The target, valyl-tRNA synthetase from Pseudomonadota: MDISPMVPKDRKLIEGYGAEGFRIAGTLYAGSVLLMRDRVLEWDVTAMDELTIDRLEPLFGDASDLEILLLGCGLQGVLPPKELRLAVRERGPVLDSMDSGAACRTYNVLLAEERRVAAALILPRPETR

The starting design, a 74-residue minibinder: SEEEETAAFARALAQNPALQTLYLLARTEYQVEAAKGRSTDEADAILRRFREENRDKLSEEDLARVRERARKEQ

Here is the predicted structure of the unmutated complex.
Amino acid sequence: MDISPMVPKDRKLIEGYGAEGFRIAGTLYAGSVLLMRDRVLEWDVTAMDELTIDRLEPLFGDASDLEILLLGCGLQGVLPPKELRLAVRERGPVLDSMDSGAACRTYNVLLAEERRVAAALILPRPETR
Amino acid sequence: SEEEETAAFARALAQNPALQTLYLLARTEYQVEAAKGRSTDEADAILRRFREENRDKLSEEDLARVRERARKEQ
Repeated sequence: MDISPMVPKDRKLIEGYGAEGFRIAGTLYAGSVLLMRDRVLEWDVTAMDELTIDRLEPLFGDASDLEILLLGCGLQGVLPPKELRLAVRERGPVLDSMDSGAACRTYNVLLAEERRVAAALILPRPETR
Repeated sequence: SEEEETAAFARALAQNPALQTLYLLARTEYQVEAAKGRSTDEADAILRRFREENRDKLSEEDLARVRERARKEQ
């Protein structure tokens, strides 16, 4: 019987991030991701102006009991529209937005504290400048 | 005032990624507590505690301003 502390060995910790992607549990994801405690999904949202509640629906699947959804907005944090914040809250979690690097660091802490957290991480790539 | 302390922390946060992580954790917890729909006193205490625990991370100039304002607003 496994009597280890509450951190399962298969949790997907974020090991690095940058303009080239997110390194998660040994794998480099070269674009945006939806990150849950035990899996990573590629995500085709590349900027905050593409984001609507339907793009977050994979996080609200069966038996989802998320407490916290972290939104990594890319290179810089953006306050999401009130409608999006309310729509996420209706699904259960609070929504907190920040730049994607900050989201990675915050996610790892919350995951280590065994909080029910997910992250939607937009690639922190400079636009055309 | 509380507005000046907020500005002081914004300056410190721009220079200190570790402090930024602590602030964002506190802000997330603020939202979790506020979502319970009870008095805001417990949520506000989370951010007040963050500031109290990290006031030494401000510049000496900002720290002096914050301490003087807190004394006057007692």

The site combines a nonpolar surface, including the target's I68, V94, M98, V109 and L110, with charged residues such as D96, R105 and R115. The binder lays its second helix across it. All structures are computed, and each change in binding reflects how a structure prediction model rates that variant's interface, not a measurement.

What do E29->Y and Q31->V do to the starting design? Predicted binding is about the same, so neither is kept. Binder Y29 trades a salt bridge to target R115 for a hydrogen bond and contact with target L110. Binder V31 still touches target V94 but cannot hydrogen-bond to D96. Gains and losses may cancel.

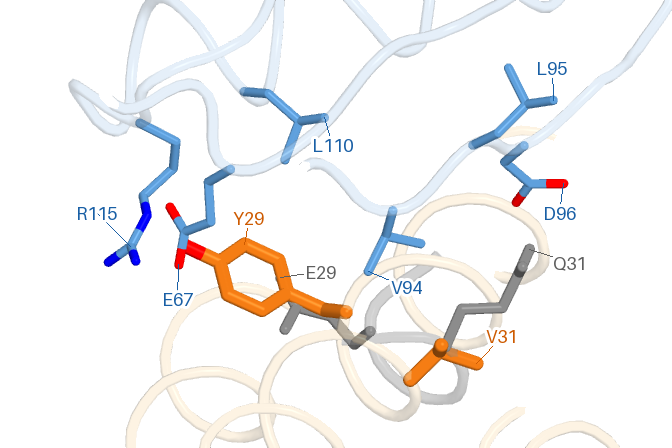
E29->Y and Q31->V near target V94, D96, L110 and R115, with old side chains gray, new ones orange and target residues blue. In every panel, a dashed line is a polar contact in that particular model; the text counts only contacts that most of the models share.

How do L25->Y and R27->H fare? This variant is predicted to bind far worse. It cannot be placed reliably, leaving only the old contacts as clues. Binder L25 fits against target T106, V109 and L110, where tyrosine may be too bulky. Binder R27 forms a salt bridge with target D96, which a shorter, mostly uncharged histidine probably cannot replace.

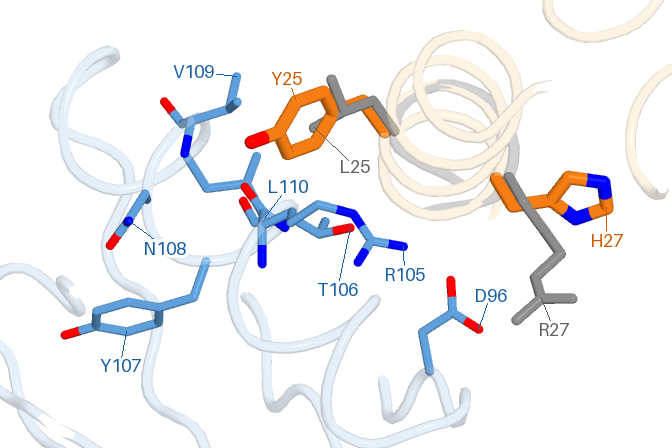
L25->Y and R27->H, overlaid on the earlier pose, near target D96, T106, V109 and L110.

What follows from Q20->L, T28->N and A35->Q? The set is predicted to be strongly deleterious, and the binder's placement is uncertain. Leucine cannot make binder Q20's hydrogen bond to target R105, and asparagine may suit target I68 less well than threonine, with its methyl group. No single substitution can be blamed.

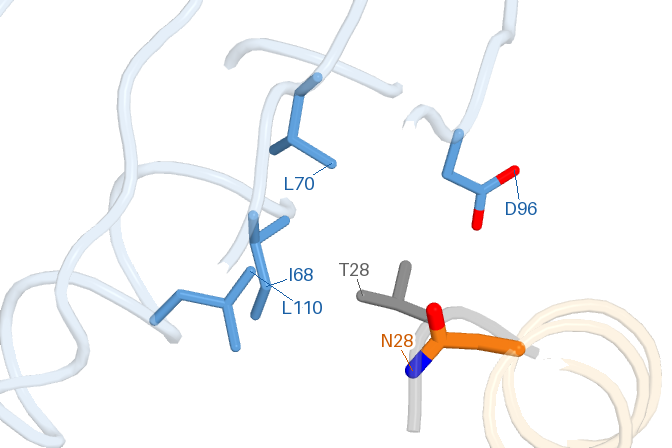
T28->N, overlaid on the earlier pose, near target I68, L70, D96 and L110.

And Q20->E, L25->Y and R27->S? Predicted binding is again far worse, with no dependable pose. Glutamate could in principle pair with target R105, but the trial also puts a bulky ring at binder position 25 and removes the arginine that pairs with target D96.

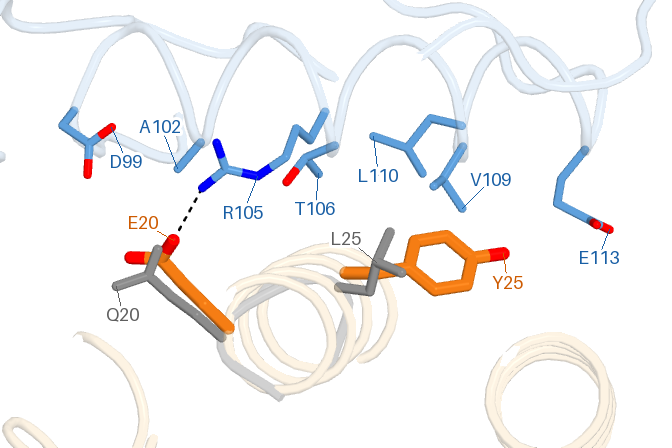
L25->Y and Q20->E near target R105, T106, V109 and L110.

What happens with Q20->W, T28->W and A35->W? The design is predicted to bind far worse, and its position on the target is unresolved. Binder T28 normally sits against target I68 while hydrogen-bonding to D96, so crowding by tryptophan there is one plausible cause.

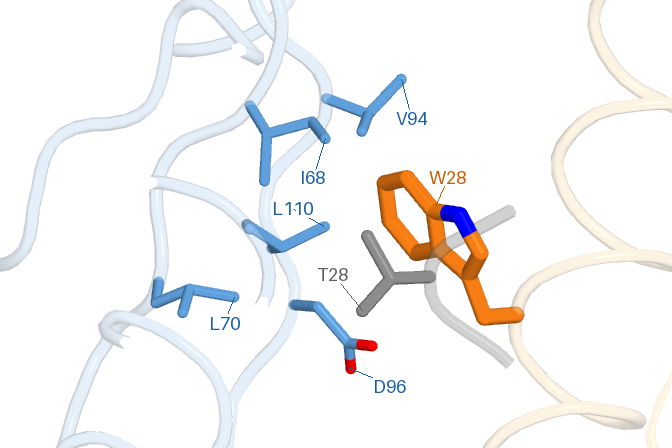
T28->W, overlaid on the earlier pose, near target I68, V94 and D96.

How does the binder respond to E4->D and Q31->K? It is predicted to bind far better and becomes the best design so far. Binder K31 keeps contact with target V94, turns the hydrogen bond to D96 into a salt bridge, and bonds to the L95 backbone. The binder's third helix also engages, with I46 against target E113 and R115, and R49 paired with E113. Charge pairing plausibly helps, but binder D4, though it has no stable target contact, is not tested separately.

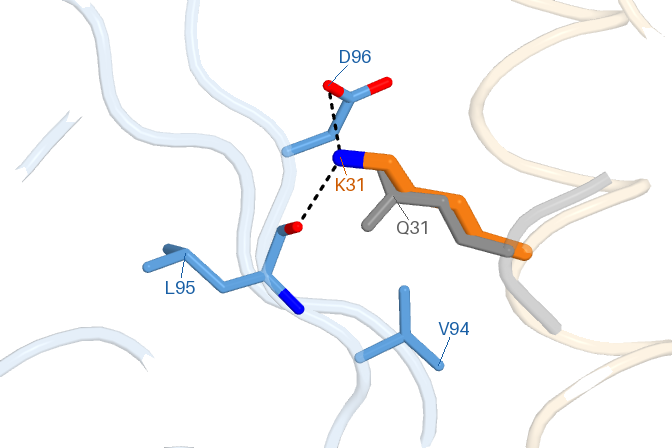
Q31->K beside target V94, L95 and D96.

On that design, what do E29->L, K31->Q and A34->R do? They are predicted to be beneficial, making this the best design so far. Binder L29 gives up the salt bridge to target R115 and rests against nonpolar L110, while binder E33 takes over R115. The restored Q31 retains only target V94, so the lysine's salt bridge is dispensable here, and binder R34 has no lasting contact. Added nonpolar contact, with R115 still paired, is a likely explanation.

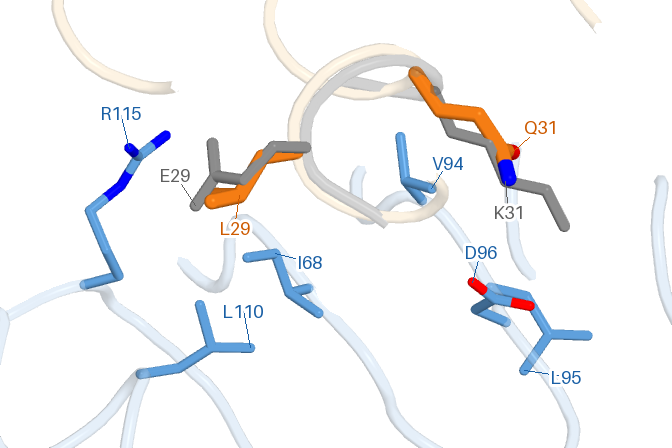
K31->Q and E29->L near target V94, D96, L110 and R115.

What is the effect of L29->M, K36->H and F50->Y? Predicted binding becomes far worse. The binder adopts a different pose: its M29 leaves target L110 for M98 and T106, its H36 meets target R105 instead of pairing with E67, and its Y50 loses target V109. With so much moving, the cause cannot be singled out.

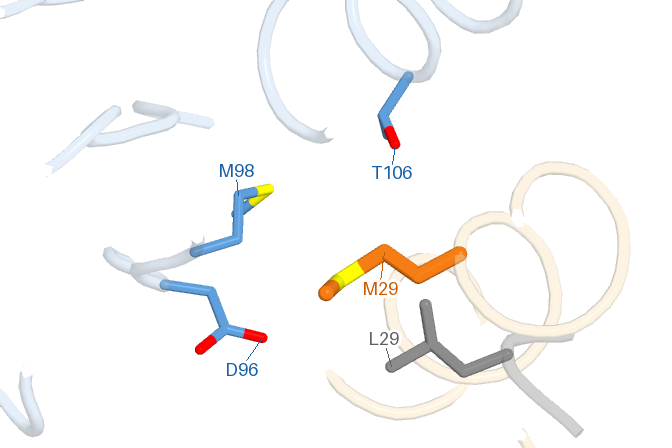
L29->M near target D96, M98 and T106, with the old binder overlaid on the new pose.

What about Q20->D, I46->K and F50->Y? This trio is predicted to bind worse. Binder D20 forms a salt bridge with target R105 but lies near the likewise negative D99. Binder K46 replaces isoleucine's packing with a positive charge beside target R115. Since binder Y50 still touches target V109, repulsion seems the likelier cause.

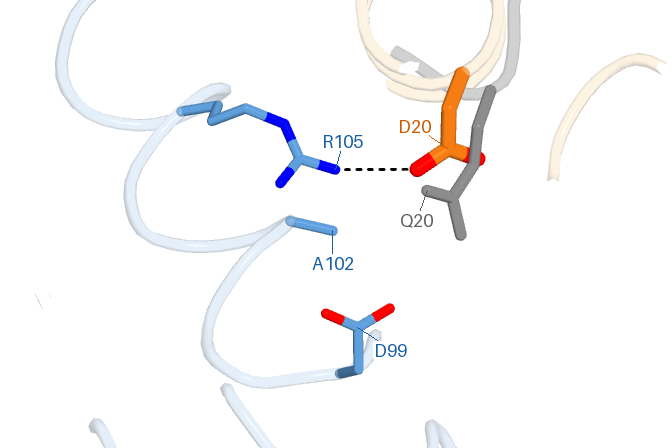
Q20->D near target D99, A102 and R105.

Where do P17->Q, I46->L and A70->V lead? They are predicted to be neutral and are not kept. Binder Q17 makes fuller contact with target R105, while binder L46 holds target E113 but loses R115, perhaps an even exchange. Binder position 70 has no consistent contact either way.

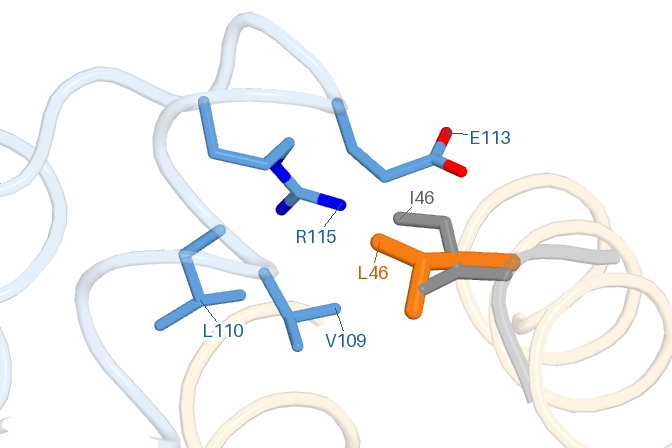
I46->L near target V109, L110, E113 and R115.

How do T21->W and R27->H compare with the best design so far? The pair is predicted to be strongly deleterious. Binder W21 lies against target R105 and V109, but binder H27 offers only a hydrogen bond to target D96, losing the salt bridge and the bond to the S97 backbone. Binder Q20 and L24 also lose their partners. Either the tryptophan's bulk or the missing arginine could be responsible.

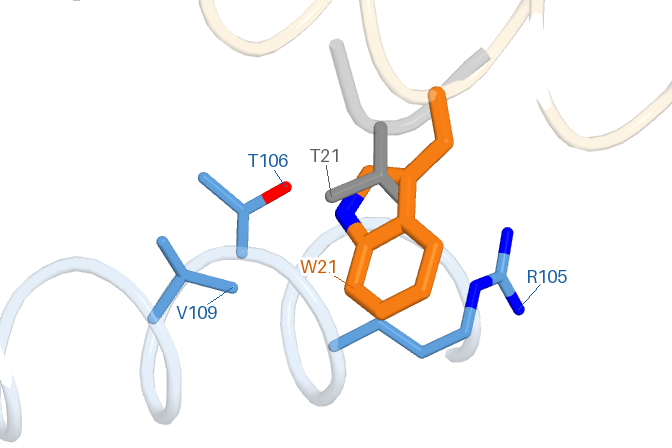
T21->W beside target R105, T106 and V109.

What comes of T28->I with I46->L? Predicted binding hardly changes, and neither is adopted. Binder I28 loses the hydrogen bond to target D96 but touches I68, V94 and D96, so packing may compensate. Binder L46 again loses target R115.

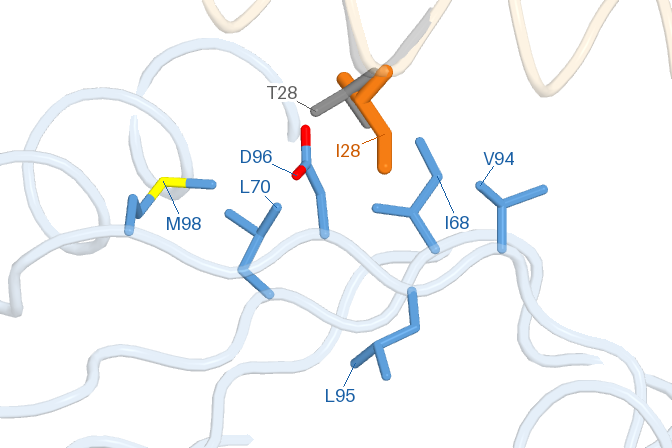
T28->I near target I68, V94 and D96.

What if T28->I comes with A7->D and E68->A instead? This set is also predicted to be neutral and is left behind. Binder I28 makes the same contacts, and binder positions 7 and 68 have no regular partner on the target. Both trials suggest that isoleucine, branched like threonine, can stand in for it.

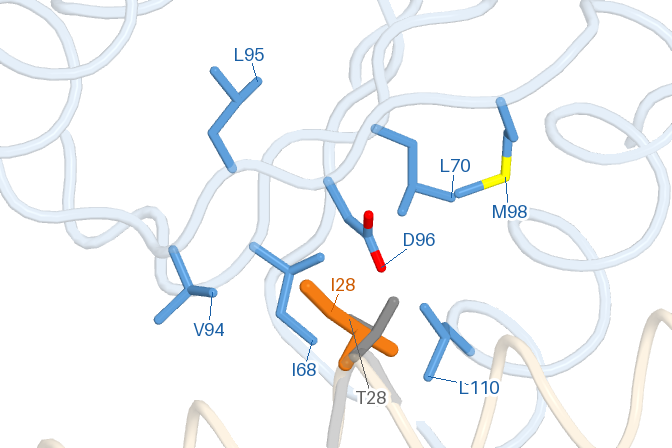
T28->I among target I68, V94, D96 and L110.

What do R27->A and R49->K change? The variant is predicted to bind far worse. Binder A27 only grazes target D96, and binder K49 loses the salt bridge to target E113. Binder R69 picks up target D96 and S97, apparently without making up the loss, and binder L29 and E33 lose their contacts. Either substitution may contribute.

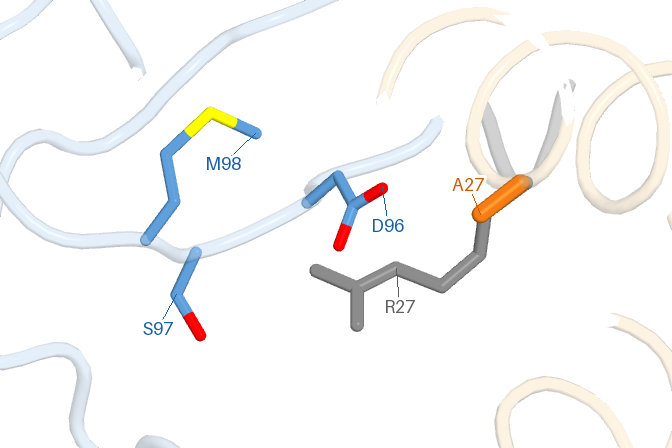
R27->A beside target D96, S97 and M98.

How do E33->V and A35->Y turn out? Predicted binding stays level, so the best design so far stands. Binder V33 drops the salt bridge to target R115, while binder Y35 reaches target R89, possibly offsetting it.

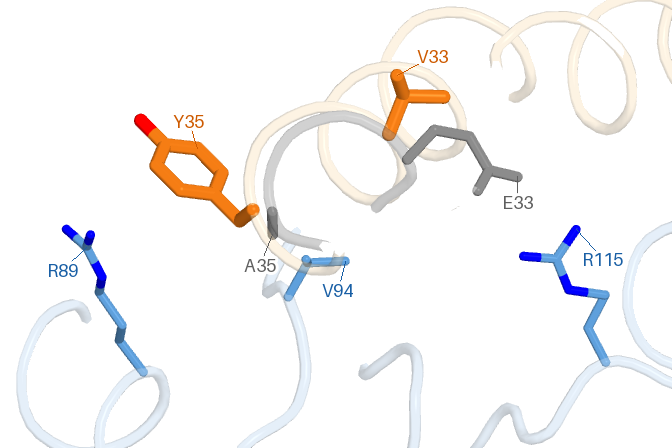
A35->Y and E33->V near target R89, V94 and R115.

And Q20->K with R69->Q? These are predicted to be neutral and are not carried forward. Binder K20 exchanges hydrogen bonds to target D99 and R105 for a salt bridge to D99, seemingly a fair trade. Binder position 69 has no persistent contact before or after.

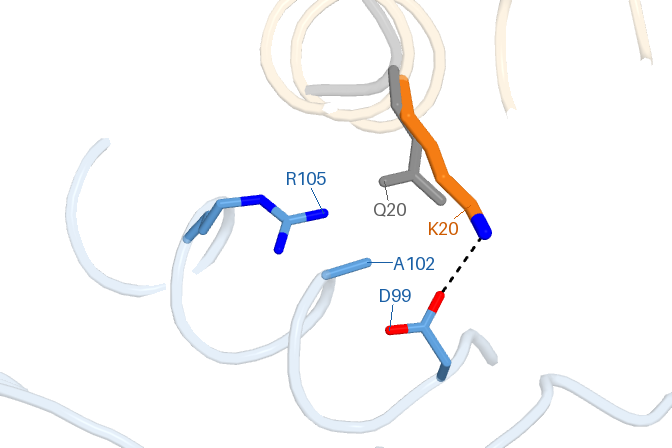
Q20->K near target D99, A102 and R105.

The best design overall carries E4->D, E29->L and A34->R, and is predicted to bind far better than the start: SEEDETAAFARALAQNPALQTLYLLARTLYQVERAKGRSTDEADAILRRFREENRDKLSEEDLARVRERARKEQ

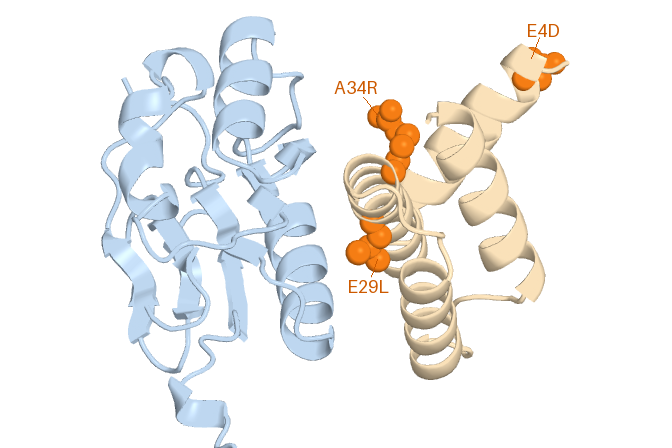
The final complex, with the target pale blue, the binder pale orange and side chains that differ from the start as orange spheres.

For this target, the predictions favor a helix with nonpolar contacts of moderate size: binder L24 on target M98, L25 on T106, V109 and L110, L29 on L110, and V32 on I68 and V94. Binder position 28 accepts threonine or isoleucine, and position 31 reaches target V94 with glutamine or lysine. From the third helix, binder F50 covers target V109, and isoleucine or leucine at 46 lies against target E113.

Around these, they favor matched polar partners, especially binder R27 with target D96. Every variant lacking that arginine is predicted to bind far worse, though each carries other substitutions too. Binder R49 pairs with target E113, binder K36 and R38 pair with target E67, and position 20 takes glutamine or lysine. The predictions argue against combinations that put large aromatic rings at binder positions 21, 25 or 28, an acid at 20 beside target D99, or a positive charge at 46 beside target R115.